The target is an ABM domain-containing protein from Actinomycetes.

Target sequence: MSIVKINVLTVPAEQREVLEQRFAARAGTVDSSDGFEWFELLRPVEGTDQYLVYTRWRDEESFQAWMEGPMKAAHQQGGPAGGGERPKPAASGSTLWSFEVVQQTGPKQG

Starting minibinder sequence: SSLLERFERLMDEFAEKIEEAKRGSEEAADEAERLFDELERMFDRLKAKVESGRGPLSRDEAKIYRVMKGFSRIGLIKLLQAREAARQ

Structure prediction before any mutation:
Amino acid sequence: MSIVKINVLTVPAEQREVLEQRFAARAGTVDSSDGFEWFELLRPVEGTDQYLVYTRWRDEESFQAWMEGPMKAAHQQGGPAGGGERPKPAASGSTLWSFEVVQQTGPKQG
Amino acid sequence: SSLLERFERLMDEFAEKIEEAKRGSEEAADEAERLFDELERMFDRLKAKVESGRGPLSRDEAKIYRVMKGFSRIGLIKLLQAREAARQ
Repeated sequence: MSIVKINVLTVPAEQREVLEQRFAARAGTVDSSDGFEWFELLRPVEGTDQYLVYTRWRDEESFQAWMEGPMKAAHQQGGPAGGGERPKPAASGSTLWSFEVVQQTGPKQG
Repeated sequence: SSLLERFERLMDEFAEKIEEAKRGSEEAADEAERLFDELERMFDRLKAKVESGRGPLSRDEAKIYRVMKGFSRIGLIKLLQAREAARQ
């Protein structure tokens, strides 16, 4: 069942354009991570002043591999589970929301 | 190779500075950004080689290119989260 991870960011107003440009500059090099399904950067309009970085994944394991995989892929440590314990990230001043996708409907009929 | 070793060091240092920044260090956030920019410059050079057809990537270059294709967006998200945490 697909999952959604949303990074919630408070961005100073003078930095909004730069933030959006940095994400746009990376759109043309599309992330091809296993299990990646969708990405949206959401600018606040009304109801909140926070940006949402929305990502959707096949499962939690694919998300965790994305979070940690570049480091593992960058090293030749393909050996046994070498540092192995999975740290629980402490939320220290930033917010990550996690959801399961229980229903989804496209614009098509039926 | 020395390129792959440098890449691996940059990735390790980036991860370390991200964790330090999340614990409240603005200095670590500044350093994480410098490290990320250096990683992105390596990636941009390899993209340019691929897109221009200037010959195949070496084995090490291909590994870096593949890793950075998967990392470029997540690295930016990690950096932005760490900066927000460091400001608080």

All structures and outcomes here are computed predictions, and none has been tested by experiment.

What happens when L76A shortens a leucine in the binder's third helix? Predicted binding stays about the same. L76 lies against the target's R22, F23 and R26, and alanine loses only R26. Nearby, the binder's F43 and D44 pick up contacts with R26, which may make up for the smaller side chain. The starting design remains the current lead.

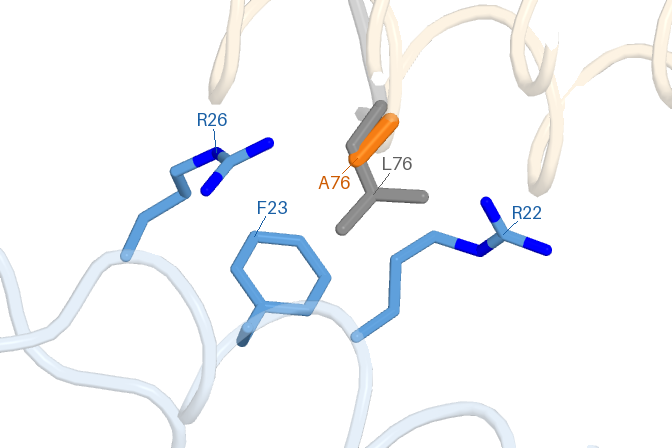
L76A beside target R22, F23 and R26, with the old side chain in gray, the new one in orange and the target's residues in blue. Each close-up shows one of several predicted models, with close polar atoms joined by dashes; the description keeps to bonds found in a majority of the models.

How does the binder respond to I74P, in the same helix? This mutation is predicted to impair binding severely. I74 rests on the target's W66 and M67, whereas the proline design cannot be placed reliably on the target. Proline has a shorter reach and lacks the backbone hydrogen that a helix uses for bonding, either of which could matter in this sequence, but the cause is uncertain.

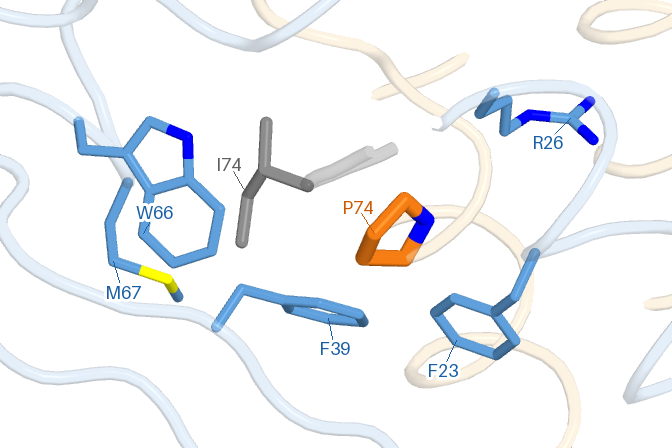
I74P laid onto the earlier design's pose, near target F23, R26, F39, W66 and M67.

What does K78R, an exchange of positive residues in the third helix, do? The design matches the current lead in silico. Lysine only grazes the target's M67, while arginine lies against it and forms a hydrogen bond to its backbone. The added contact brings no evident advantage, and K78 stays.

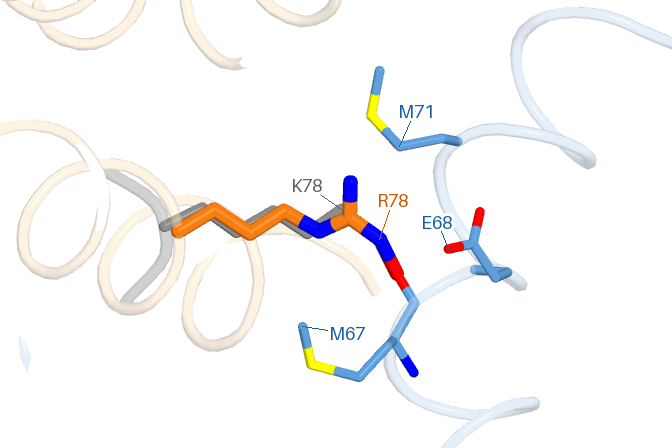
K78R with target M67, E68 and M71.

What follows from combining E33Q in the second helix with K63E in the third? The pair underperforms the current lead in silico. The binder's E33 forms a salt bridge with the target's R22, and its K63 has no consistent partner on the target. With both mutated, the placement of the binder becomes uncertain. Removing the charge that faces R22 is a plausible cause, although the charge reversal at position 63 could also contribute.

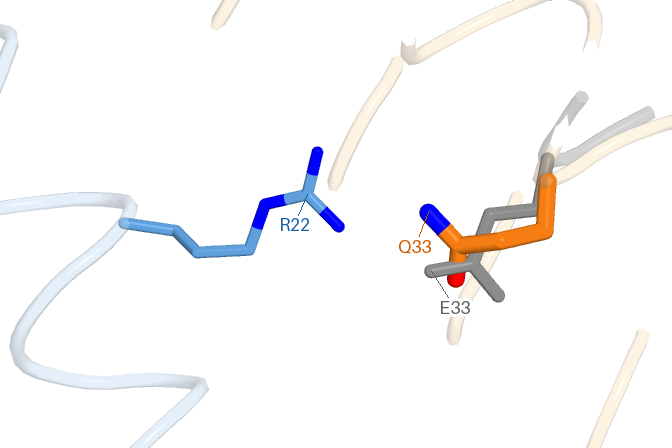
E33Q opposite target R22.

How does R73I, in the third helix, compare? It is predicted to improve binding. Arginine touches the target's F39, whereas isoleucine settles against F23, R26 and W66, and the binder's neighboring I74 gains contact with target P70. A compact hydrophobic side chain probably suits these aromatic rings better, and it also removes a positive charge from the vicinity of R26. This design becomes the current lead.

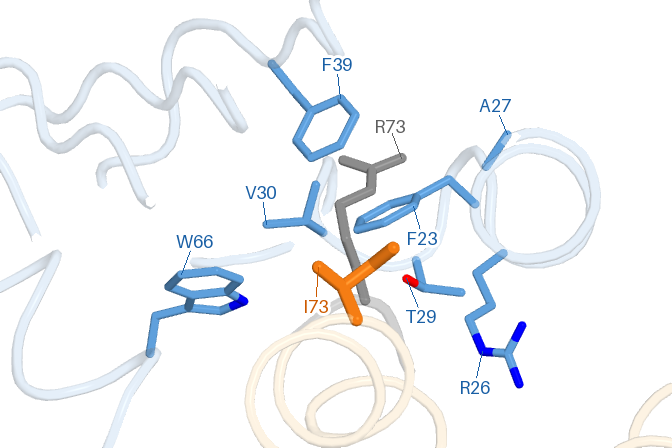
R73I among target F23, R26, F39 and W66.

With I73 in place, what is the effect of A15I in the first helix? Modelled binding hardly changes. Alanine is only just within reach of the target's M71, and isoleucine makes fuller contact, while the binder's D12 meets target H75. Extra hydrophobic bulk appears to be tolerated here without being useful, so A15 is retained.

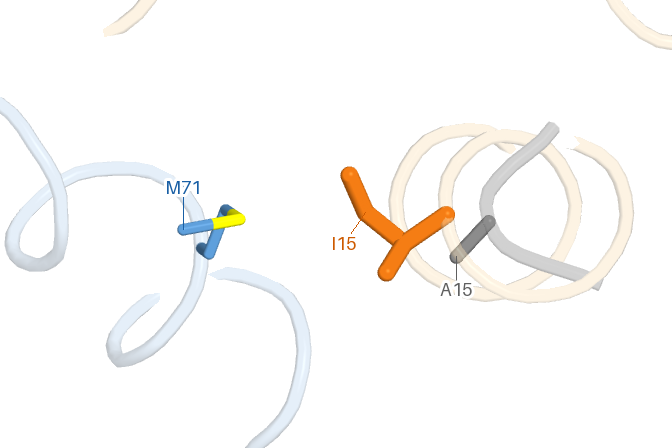
A15I next to target M71.

What if I73M and L76Q enter the third helix together? They are predicted to impair binding. Methionine keeps the target's F23 and W66 and reaches V30 and F39, but leaves R26. Glutamine keeps target R22 and F23 and also leaves R26. A polar amide may be poorly suited to the F23 ring, or flexible methionine may cost more to hold in place than isoleucine. The design cannot separate these effects, and neither mutation is kept.

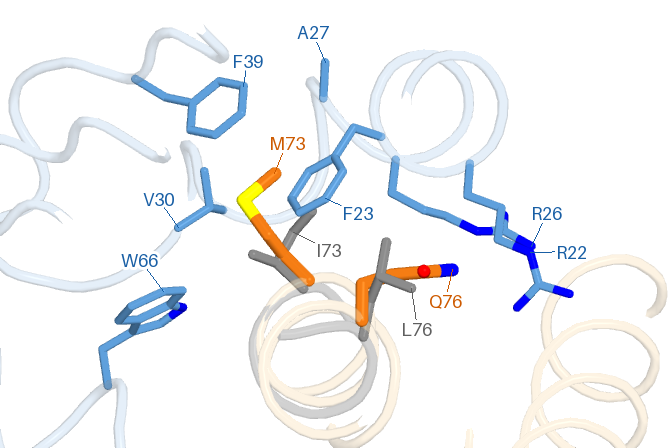
I73M and L76Q with target R22, F23, R26, V30, F39 and W66.

How does the current lead fare with I74P and L76I? The combination outperforms it in silico and takes its place. P74 holds on to the target's W66 and M67 while giving up P70, and I76 holds on to R22 and F23 while giving up R26. Elsewhere, the binder's I77 reaches M67, its F43 meets R26, and its D44 forms a salt bridge with that arginine, although its F36 and S72 lose their contacts with it.

I74P alone was predicted to be very damaging in the starting design, so its effect seems to depend on its neighbors, which now include I73 and I76. Together they may seat the helix differently, but neither new mutation can take sole credit.

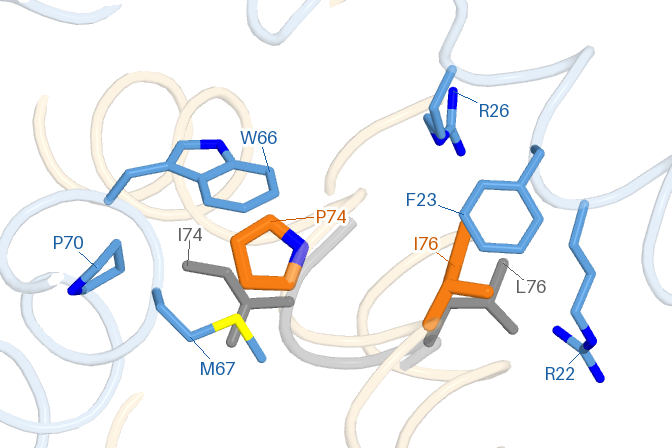
I74P and L76I against target R22, F23, R26, W66, M67 and P70.

What comes of E40Y in the second helix? Predicted binding is essentially unchanged. Glutamate forms a salt bridge with the target's R26, and tyrosine lies against the same residue instead. An aromatic ring can be a reasonable partner for arginine, and the binder's D44 still supplies a negative charge, which may explain the even trade. The current lead keeps E40.

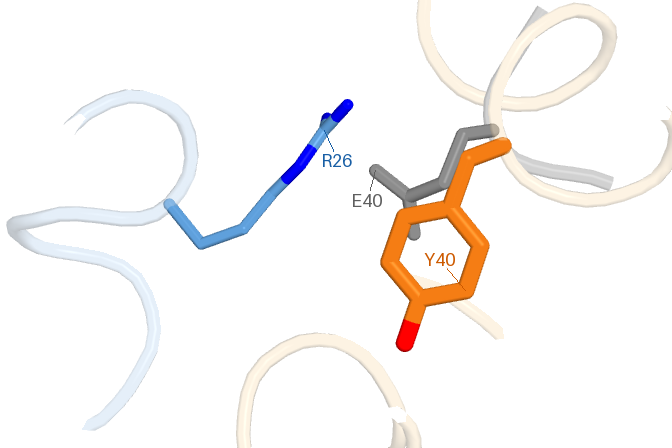
E40Y beside target R26.

And what about the same substitution in the first helix, E8Y? This one is predicted to improve binding. Glutamate scarcely reaches the target's A74, whereas tyrosine covers both A74 and Q77. The binder's M11 and E19 also gain contacts with target P70 and P89, respectively, though its Q81 loses a hydrogen bond to target N7. The broad ring probably helps the first helix lie against this helical stretch of the target. E8Y is carried forward.

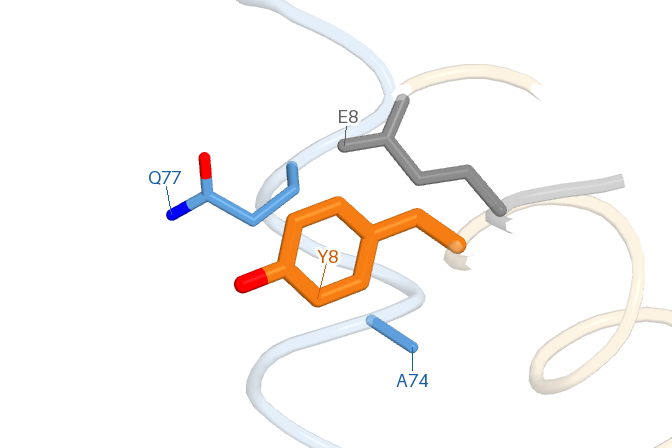
E8Y with target A74 and Q77.

Where do D37G in the second helix and E84R in the third leave the design? It underperforms the current lead in silico by a wide margin. D37 forms a salt bridge with the target's R22, and E84 hydrogen bonds to both the backbone and the side chain of target T10. The mutated binder has no dependable position on the target. Glycine removes a charge and tends to destabilize helices, while arginine cannot accept hydrogen bonds as glutamate does, so either or both could be responsible.

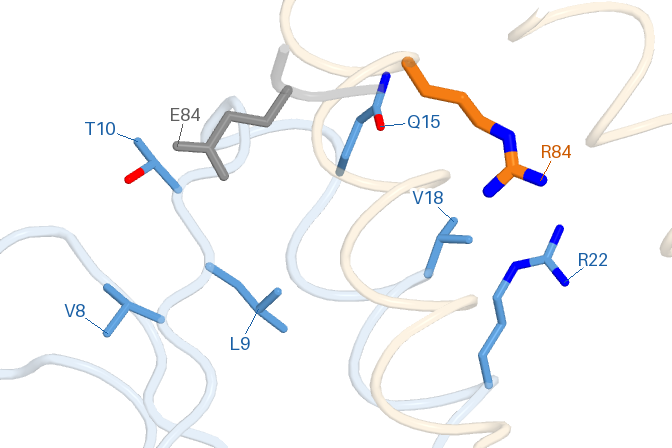
E84R laid onto the earlier design's pose, near target V8, L9, T10, Q15 and R22.

What happens when K69S and Q81A shorten side chains along the third helix? The design is level with the current lead in silico. Serine nearly loses the contact that K69 makes with the target's T29. Alanine gives up the hydrogen bond from Q81 to the backbone of target T95 and only brushes L9 and S94, while the binder's E84 gains contact with L9. Neither long side chain seems essential, but the current lead stands.

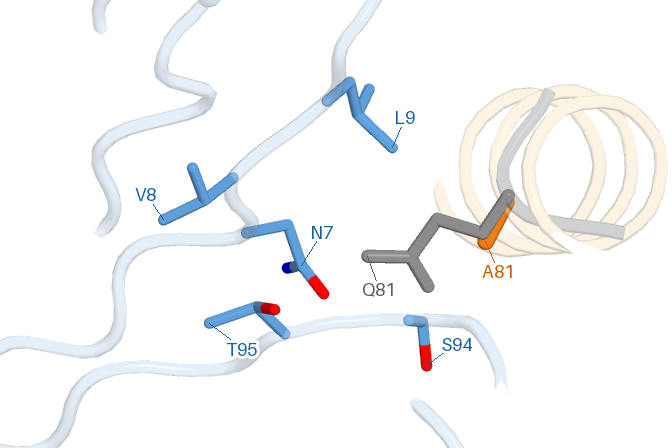
Q81A with target N7, V8, L9, S94 and T95.

How do K69L and P74I, both in the third helix, affect the design? Together they are predicted to impair binding. Leucine touches the target's T29 just as lysine does. Isoleucine at position 74 keeps target W66 and M67 and regains P70, yet the binder's I77 and K78 both lose M67. This fits the idea that proline helps the following turn of the helix approach M67 in this background, although an effect of K69L cannot be excluded. K69 and P74 stay.

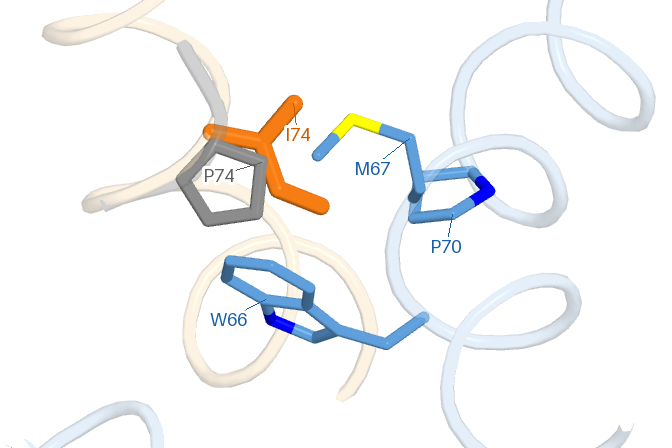
P74I against target W66, M67 and P70.

What does L79W, a larger side chain in the third helix, change? It leaves predicted binding much as it was. Leucine and tryptophan alike only skim the target's R22, which suggests that the larger ring finds little additional surface to cover. The mutation is not adopted.

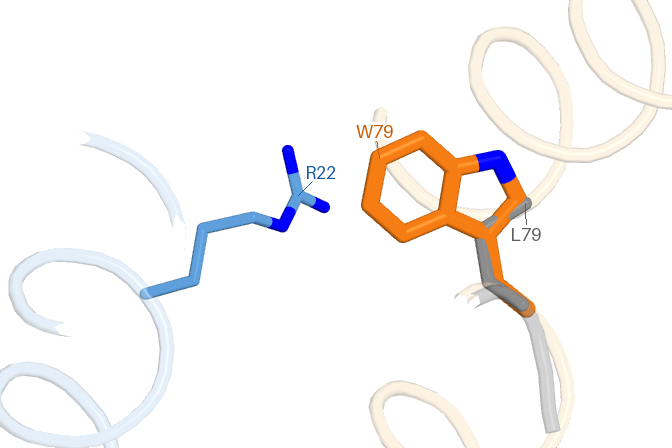
L79W near target R22.

What about L80V, a smaller side chain at the next position? This design outperforms the current lead in silico. Leucine touches the target's L9, L19 and F23, while valine keeps only L9, and the binder's I77 also loses F23. These lost contacts do not explain the gain, and relief of crowding is only a possibility. L80V joins the current lead.

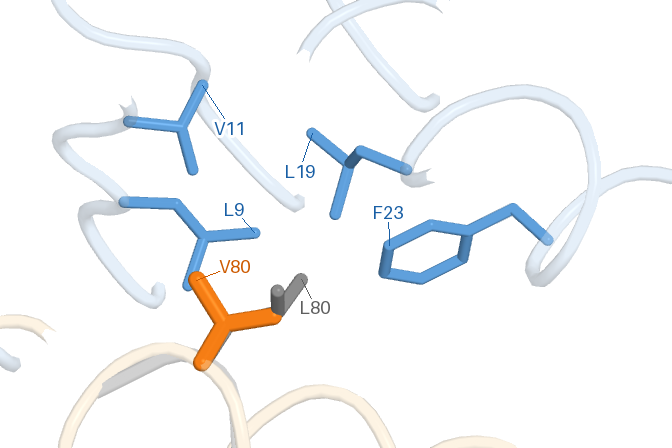
L80V among target L9, V11, L19 and F23.

How does a design with Y8L in the first helix and E84D in the third perform? It is about even with the current lead in silico. Leucine loses the tyrosine's contacts with the target's A74 and Q77. Aspartate still touches target T10 but no longer hydrogen bonds to it. The contacts do not account for this tolerance, which cautions against treating either the ring contacts or those hydrogen bonds as indispensable. Y8 and E84 are retained.

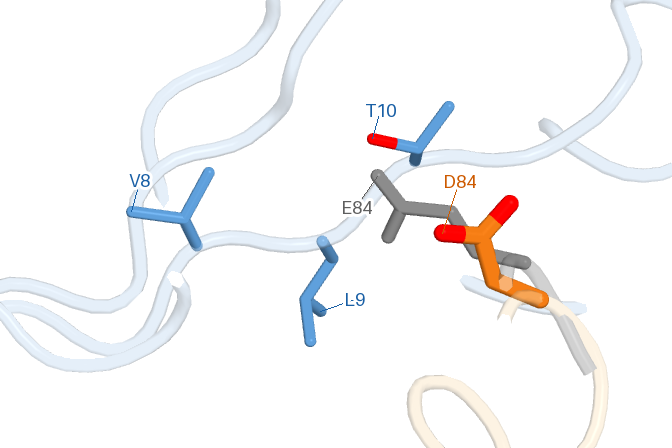
E84D beside target V8, L9 and T10.

What results when F71Y adds a hydroxyl group to a ring in the third helix? The mutation is predicted to impair binding. Both rings rest on the target's P70 and M71, but with tyrosine the binder's M11 loses P70, its K78 loses M71, and its D12 loses a salt bridge with target R86. The hydroxyl may be awkward in this nonpolar setting and disturb its neighbors, a cost that new contacts elsewhere apparently do not repay. F71 stays.

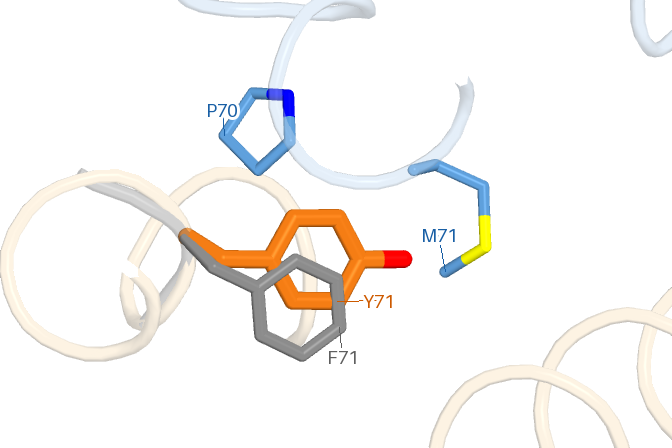
F71Y against target P70 and M71.

The best design overall carries E8Y, R73I, I74P, L76I and L80V, and it far outperforms the starting design in silico.

Final sequence: SSLLERFYRLMDEFAEKIEEAKRGSEEAADEAERLFDELERMFDRLKAKVESGRGPLSRDEAKIYRVMKGFSIPGIIKLVQAREAARQ

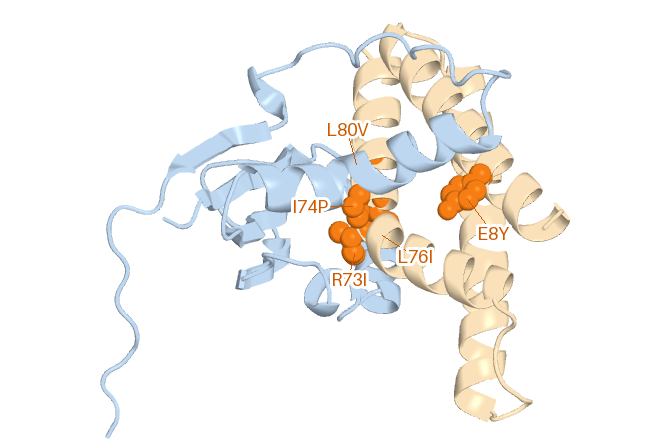
The whole final complex, with the target in pale blue, the binder in pale orange and the side chains that differ from the start as orange spheres.

The predictions favor a binder whose third helix presents compact hydrophobic side chains: isoleucine at 73 against the target's F23 and W66, isoleucine at 76 and 77 beside it, and valine at 80 against target L9. Proline at binder position 74 is favored in the company of I73 and I76, and should not be assumed to work elsewhere. Phenylalanine is preferred to tyrosine at 71, over the target's P70 and M71. Tyrosine at binder position 8 extends the interface toward target A74 and Q77, although a design with leucine there does about as well.

Around this core, the predictions favor acidic binder residues facing the target's arginines, with E33 and D37 at R22 and E40 and D44 at R26, though position 40 also accepts tyrosine. Either glutamate or aspartate at 84 serves beside target T10. Judging from paired mutations, they disfavor designs that remove the acids facing R22, put arginine at 84, or combine methionine at 73 with glutamine at 76. Larger side chains at binder positions 15, 78 and 79 bring no predicted gain, so the fit of a side chain appears to matter more than how much of the target it touches.